The target is a TetR family transcriptional regulator from Comamonadaceae.

Target sequence: MSTDNISSQATDEAETPASPTRGRSRKYTQVLAVINQSAIEVFAADGPQGATTQAIADKAGLSKAQLHYYIESKDALYRQVLLDIIDDWIGVFGFADEAFGARRVLSDLIRRKMLFSFEQPLRSRIFAAEMMRGAPVLRPMMELQSKRRTEQAVAVIRNWMNEGQMGPVDPLLFLFHLWAVTQFYADHAEQVNFFRDSASLDDPKEREYLIAQVTEFLLRGAGVK

Starting binder sequence: MSRLSKYQKLYDEDTVLSFIIRYIVQGKPGKFFGLDFDVDYVTDDDIKELFKLQLKIFDGEELSKEEKRRLFSLLRKAQGGSKDVDDFFDVD

Structure prediction before any mutation:
């Protein structure tokens, strides 16, 4: 009686048959989040072929049997991790109102990409490693999702050039440069740490310095006003 | 014009569906695309089914009519039975 009224809307009582509208998946999704983070660490270290469900279970603090309650397979989990990375990246440019202008919109995009590199380096490296293998798992998503979004970003940049806000620049090649420069701080973080040994990529002052330097480099290179 | 069409300059319908599934399975509070979901309305098996449908979309496969009907049933369940998601996608 009382347990079904944990958040019983406080004032209730009575016992009609339990409402069919309530599941109990909040704990399930909380454990899934731990599994996903553990999988990111294992996939980044060992790749999708070297990763094992035992290693993921160990990192998540689960037995292998417990892990299999939550996931169907390592391969399904790897695809989910890639999907989550792509979903984050798909949204980055498309939410900016182009009416704010090239400088503001591109500066905000560069900042968000740099923060992703600092905060989620393992996810960036999982994506980069997949691409270097020829994107065998990621390719269906790229064919359906990335081309349309990239073409729309190219169109926005072209409009800013036509309005005299930036350029001249090849819009697609500029996007490649923006991606390569910002992702370097995740995919090549060891090089950055090695050569800038007086600062840490975890230091907020170092992060702001790098964001400023990368932002001005890219905006100047694109002729942004 | 449907509420979905506002987003279709950047995202096809399947992409928006994938974003919504991800939002539900992450258990995030609040609204997403102006839709109100709560993972407490669904079961563990519902979440597993949502993952399977999401991965099918990710793999570039079209959902069958039955799979799409089942997907929208799960989305309504995640809204506590509301049909707001049907209105968003303009589904009969």
């Amino acid at each position: 009686m009382s347990t079904d009224n944990i958040s019983s809307q406080a004032t209730d009582e009575a016992e009609t048959p339990a409402s069919p509208t309530r599941g109990r998946s909040r704990k399930y999704t909380q454990v899934l989040a731990v599994i996903n983070q553990s999988a990111i660490e294992v996939f980044a270290a060992d790749g999708p072929q070297g990763a094992t469900t035992q290693a993921i279970a160990d990192k998540a603090g689960l037995s292998k049997a417990q892990l299999h309650y939550y996931i169907e397979s390592k391969d399904a989990l790897y695809r989910q991790v890639l999907l989550d990375i792509i979903d984050d990246w798909i949204g980055v440019f498309g939410f900016a109102d182009e009416a704010f202008g090239a400088r503001r919109v591109l500066s905000d995009l560069i900042r968000r990409k740099m923060l992703f590199s600092f905060e989620q380096p393992l996810r960036s490296r999982i994506f980069a490693a997949e691409m270097m293998r020829g994107a065998p798992v990621l390719r269906p998503m790229m064919e359906l999702q990335s081309k349309r979004r990239t073409e729309q970003a190219v169109a926005v940049i072209r409009n800013w050039m036509n309005e005299g806000q930036m350029g001249p620049v090849d819009p697609l090649l500029f996007l490649f440069h923006l991606w390569a420069v910002t992702q370097f701080y995740a995919d090549h973080a060891e090089q950055v740490n090695f050569f800038r040994d007086s600062a840490s990529l975890d230091d907020p002052k170092e992060r702001e310095y790098l964001i400023a330097q990368v932002t001005e480099f890219l905006l100047r290179g694109a002729g942004v006003k | 014009m449907s509420r979905l069409s506002k987003y279709q300059k950047l995202y096809d319908e399947d992409t928006v569906l994938s974003f919504i599934i991800r939002y539900i399975v992450q258990g995030k509070p609040g609204k997403f695309f102006g839709l109100d979901f709560d993972v407490d309305y669904v079961t563990d098996d519902d979440i597993k089914e949502l993952f399977k449908l999401q991965l099918k979309i990710f793999d570039g496969e079209e959902l069958s009519k039955e799979e799409k009907r089942r997907l929208f049933s799960l989305l309504r369940k995640a809204q506590g039975g509301s049909k707001d998601v049907d209105d968003f996608f303009d589904v009969d």

Every structure and binding effect described here is a computed prediction, not a measurement.

The first step makes D44->Y in the binder, and predicted binding goes down sharply. D44, in the binder's third helix, hydrogen-bonds to target S25 and Y69 and rests against Y28 and Y69. With tyrosine there, the complex cannot be modelled reliably. The ring is probably too bulky for a site that holds a short polar group, and the starting sequence remains the working design.

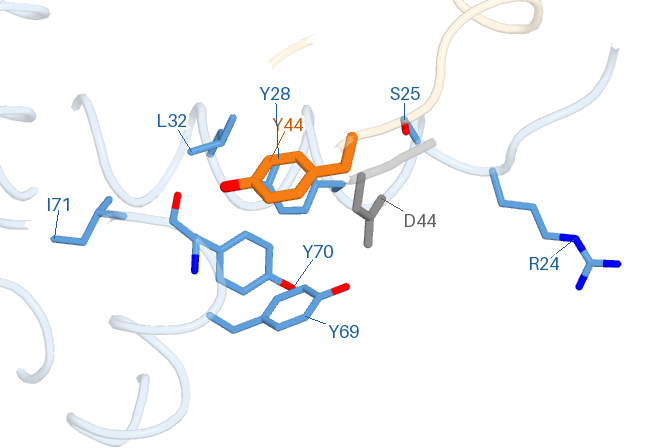
D44->Y is laid onto the earlier pose near target S25, Y28 and Y69, with the old side chain gray, the new one orange and target residues blue. These views use one predicted model apiece and draw its polar contacts as dashes; a bond that most other predictions lack is treated as absent in the text.

With L10->H/T15->H, predicted engagement of the target is comparable to that of the working design. In the first helix, L10 lies against target G94 and hydrogen-bonds to Q152 through its backbone, whereas H10 turns to F95. In the second helix, H15 keeps the bond that T15 makes to target Q145 and also reaches I90 and R149. The pose shifts, and binder D44 gives up its side-chain bond to target S25 while gaining a salt bridge with R24. Gains and losses appear to cancel, and the pair is not kept.

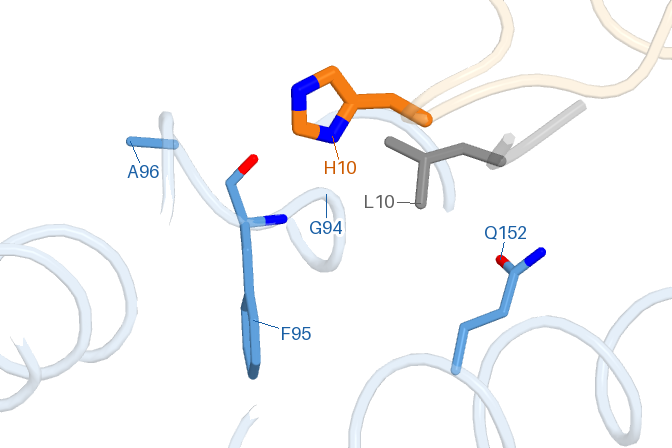
L10->H is shown with target G94, F95 and Q152.

The F51->R replacement is predicted to help binding. Both side chains extend from the third helix to lie against target L32 and Q80, and binder L55 now meets Q80 too. Arginine's long hydrocarbon stem can stand in for some of a ring's packing while its tip suits polar surroundings, but so small a change in contacts does not really explain the gain. R51 enters the working design.

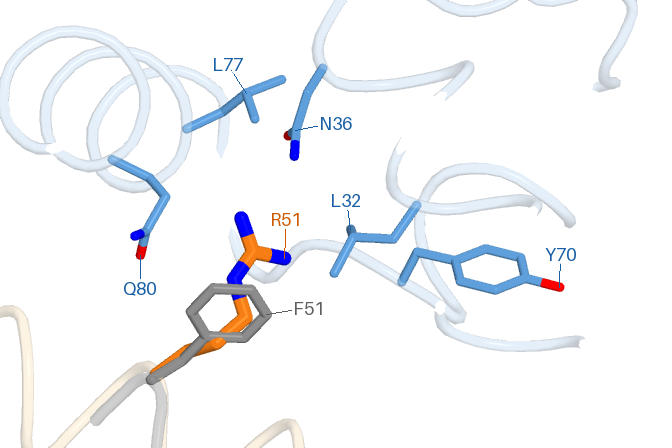
F51->R is shown with target L32, Y70 and Q80.

R22->Y likely gives a far poorer binder than the working design. From the second helix, binder R22 forms salt bridges with target D84 and D88, hydrogen-bonds to the backbone of D84 and lies along D87. Tyrosine still covers these aspartates and hydrogen-bonds to D88, but the salt bridges are gone. This acidic patch seems to need a positive charge more than mere coverage, so R22 stays.

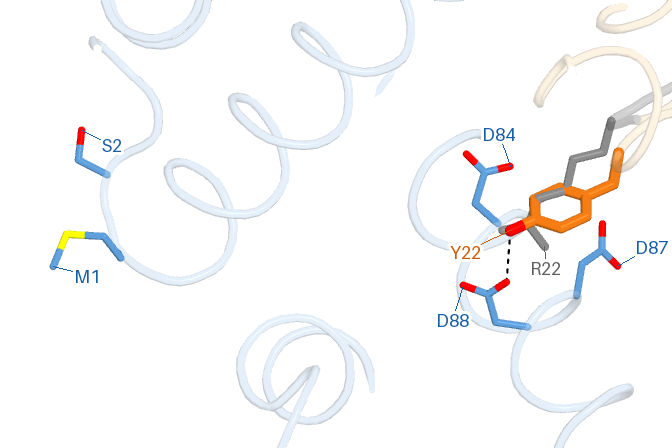
R22->Y is shown with target D84, D87 and D88.

After D44->N/D59->E, modelled binding improves. N44 still rests on target Y28 and hydrogen-bonds to Y69, though it lacks the aspartate's bonds to S25. E59, in the loop after the third helix, preserves the salt bridge with target R79 on a longer side chain. The pose shifts, and binder Q54 gains a hydrogen bond to target D87. Neither replacement can be credited alone, and both are carried into the working design.

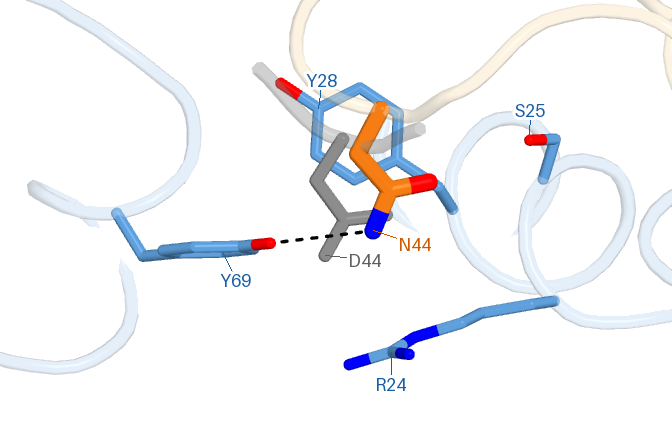
D44->N is shown with target S25, Y28 and Y69.

On making D40->A/K48->E, predicted binding goes down steeply. The loop residue D40 pairs with target R26, whereas alanine only touches target R22. In the third helix, K48 lies on target Y28 and hydrogen-bonds to the backbone of Y69, while glutamate bonds to Y28 instead. The links from binder G27 to target R26 and from binder N44 to target Y69 also disappear. The lost salt bridge, the charge reversal or both may be responsible, and the pair is dropped.

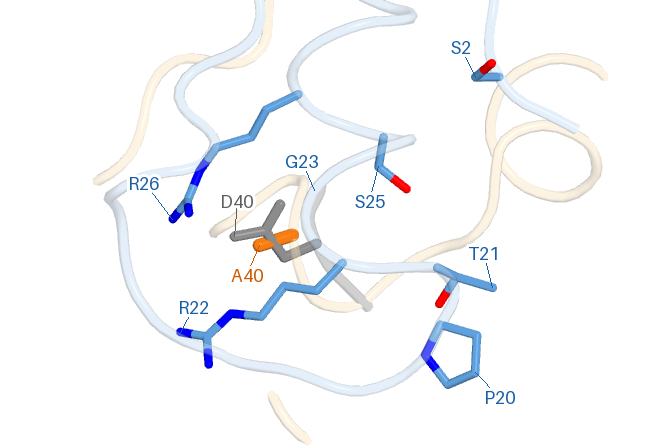
D40->A is shown with target R22, G23 and R26.

The predicted effect of I47->W on target engagement is a large reduction. I47 sits in the third helix against target S25 and Y28, and the tryptophan variant yields no trustworthy pose. An indole ring is probably more than this space can hold. Isoleucine is retained.

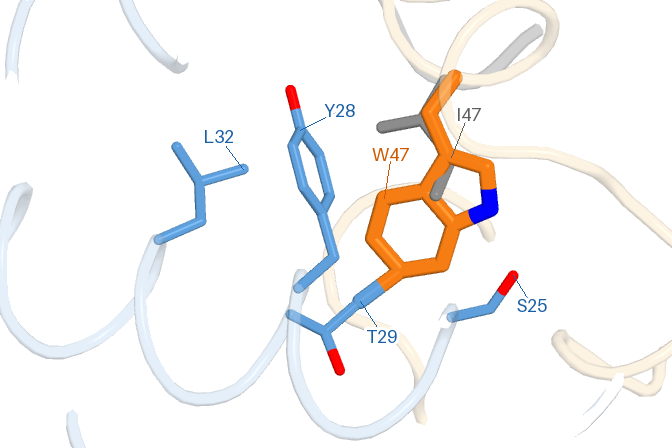
I47->W is shown with target S25, Y28, T29 and L32.

The D38->E replacement is computed to be neutral for binding. Either acid reaches from the binder's loop to form a salt bridge with target R26, and nearby D40 gains some contact with target G23 and R26. Loop and arginine are presumably flexible enough to absorb an extra methylene. The working design keeps D38.

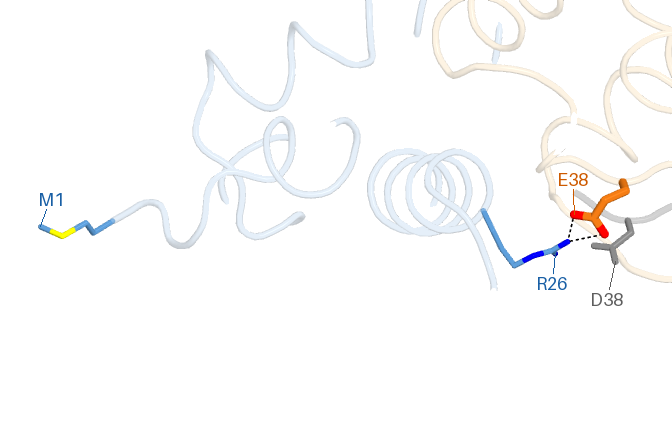
D38->E is shown with target R26.

With Q54->D, the binder is likely far poorer than the working design. Q54, in the third helix, hydrogen-bonds to target Q80 and D87 and leans on L83. Aspartate keeps the contact with L83 but loses those bonds and places a negative charge beside D87. Repulsion probably compounds the loss of hydrogen bonding, and the replacement is discarded.

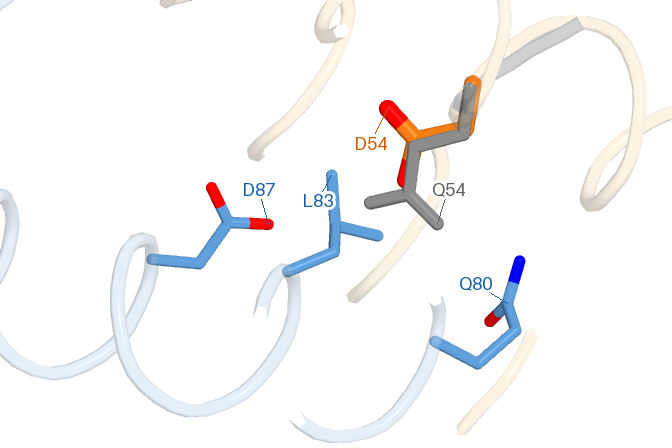
Q54->D is shown with target Q80, L83 and D87.

Predicted binding after D12->E remains comparable. D12, in the loop between the first two helices, forms a salt bridge with target R148. Glutamate preserves it and adds packing against the same arginine, while binder Q54 loses its bond to target D87. The longer acid offers no evident net advantage and is not adopted.

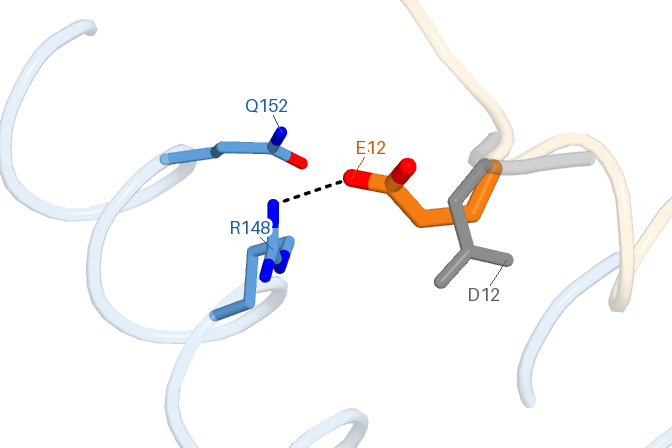
D12->E is shown with target R148 and Q152.

With D12->L, predicted binding stays put. Leucine gives up the salt bridge, settles against target L144 and R148, and hydrogen-bonds to Q145 through its backbone. Either nonpolar contact compensates for the lost charge pair, or that pair contributes little to begin with. D12 stays in the working design.

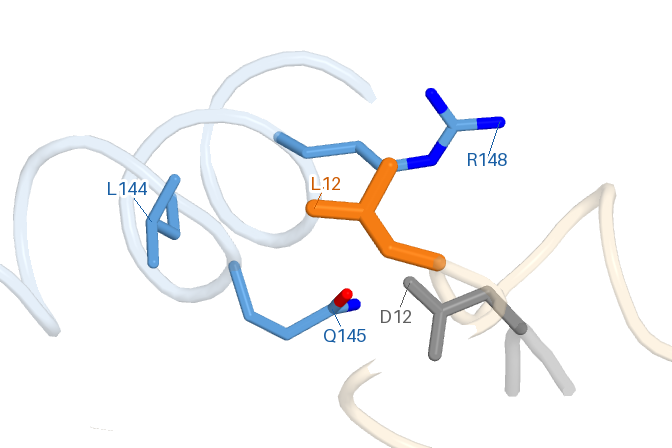
D12->L is shown with target L144, Q145 and R148.

For I47->M, modelled engagement is reduced relative to the working design. Methionine keeps isoleucine's contacts with target S25 and Y28 and extends to T29, so lost contact is not the explanation. Taken with the tryptophan result, this suggests that the site prefers a compact, branched side chain to a longer or larger one. I47 is kept.

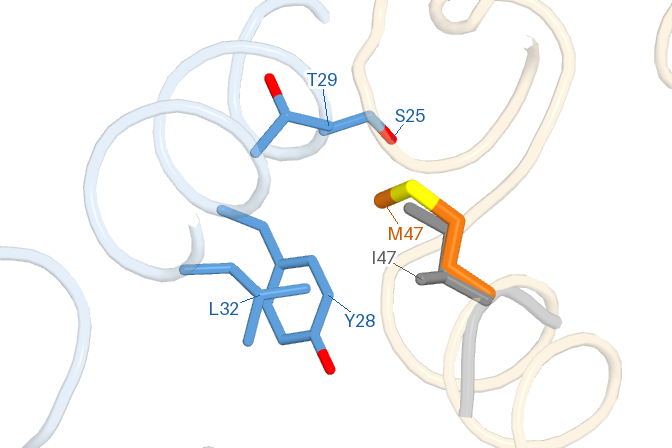
I47->M is shown with target S25, Y28 and T29.

The R22->E replacement is predicted to hurt binding severely. It removes the arginine that pairs with target D84 and D88, and no reliable pose is found. A carboxylate here would face a cluster of aspartates, so repulsion is a plausible cause, consistent with the need for positive charge that tyrosine suggests. The working design is unchanged.

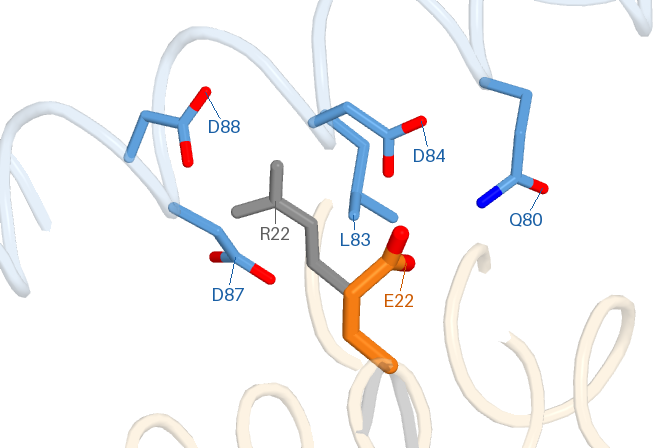
R22->E is laid onto the earlier pose near target D84, D87 and D88.

D40->E likely leaves the binder on par with the working design. Glutamate keeps the salt bridge with target R26, spreads over target R22 and G23, and hydrogen-bonds to the backbone of G23. Meanwhile, binder I47 loses touch with target S25, and binder Q54 loses its bond to target D87. As at position 38, either acid appears to serve, and D40 stays.

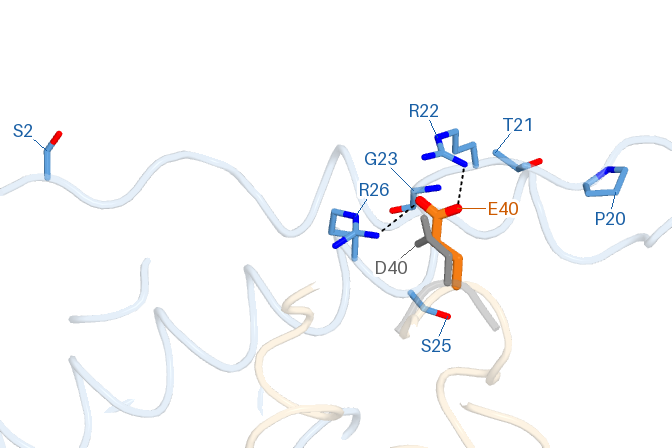
D40->E is shown with target R22, G23 and R26.

Computed binding after Q54->R improves. Arginine still leans on target L83, but trades glutamine's hydrogen bonds to Q80 and D87 for salt bridges with D84 and D87. It thus joins binder R22 at the acidic patch, and binder T15 also comes to rest on target I90. The order at position 54, with positive above neutral and neutral above negative, points to charge complementarity as the cause. R54 joins the working design.

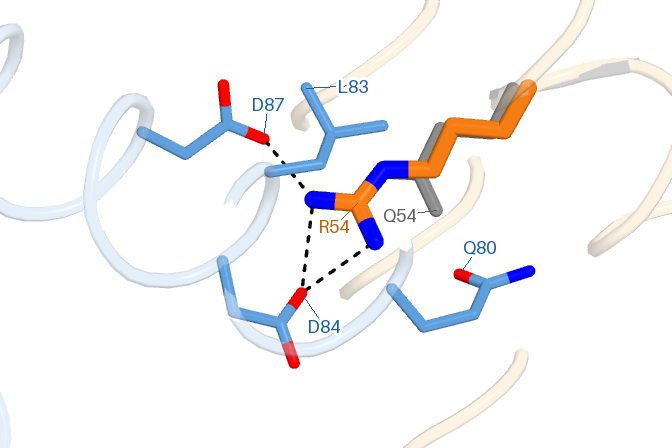
Q54->R is shown with target Q80, L83, D84 and D87.

With P29->Q, predicted binding holds steady. This loop position only grazes target R26, whether it carries proline or glutamine. It seems too peripheral for the exchange to matter, and P29 is kept.

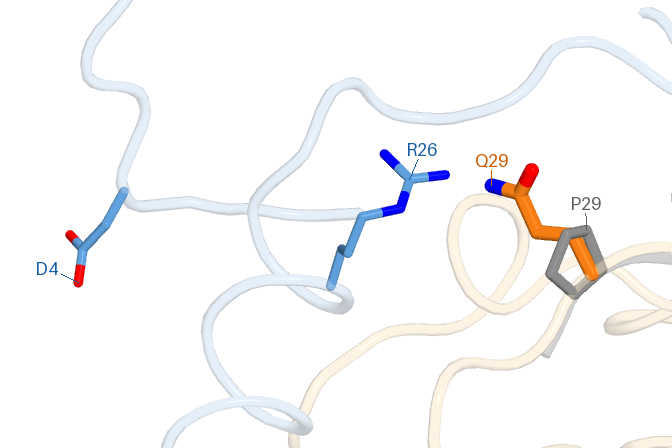
P29->Q is shown with target D4 and R26.

The modelled effect of R22->L/E59->T is reduced engagement of the target. Leucine abandons the salt bridges with target D84 and D88 and touches T3 instead. Threonine loses the salt bridge with target R79 and only brushes P140 and M141. The decline fits the other results at position 22, but it cannot be divided between the replacements, and neither is kept.

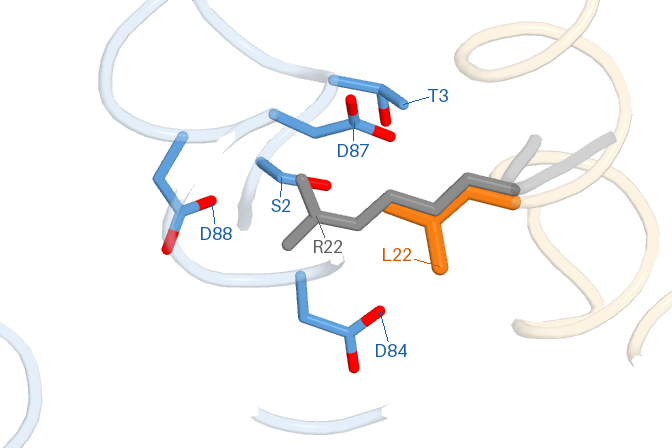
R22->L is shown with target T3, D84, D87 and D88.

The best design overall carries D44->N/F51->R/Q54->R/D59->E. It is predicted to bind far better than the starting sequence, and its interface is modelled with confidence.

Final binder sequence: MSRLSKYQKLYDEDTVLSFIIRYIVQGKPGKFFGLDFDVDYVTNDDIKELRKLRLKIFEGEELSKEEKRRLFSLLRKAQGGSKDVDDFFDVD

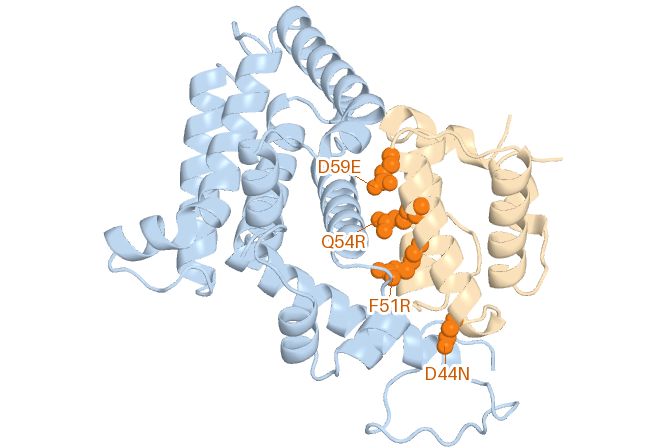
The whole final complex is shown with the target pale blue, the binder pale orange and the side chains that differ from the start as orange spheres.

Above all, the predictions favor long, positively charged side chains facing the target's D84, D87 and D88. Arginine fills this role at binder positions 22 and 54, while an acid at either position, or tyrosine at 22, is strongly disfavored. Arginine is also preferred to phenylalanine at binder position 51, where in the final model it lies on target L32 and Q80 and hydrogen-bonds to the backbone of Y70.

Around target S25, Y28 and Y69, the predictions favor a close fit, with a small polar residue such as asparagine at binder position 44 and isoleucine at 47. Large aromatics are to be avoided at both, as is methionine at 47. The target's R26 is met by acids at binder positions 38 and 40, where either length serves, and its R79 by an acid at 59. Keeping the acids at 40 and 59, along with binder K48, is the cautious choice, although their removal is tested only in paired replacements.

Binder Y11 and F19 on target I90, L55 on target R79 and Q80, and F58 on target L83 and M141 supply packing that no step tests directly. Binder positions 10, 12, 15 and 29 tolerate the replacements tried, with no predicted gain. Added contact alone earns little on this target, and the predictions favor matching its charges without crowding the space beside Y28.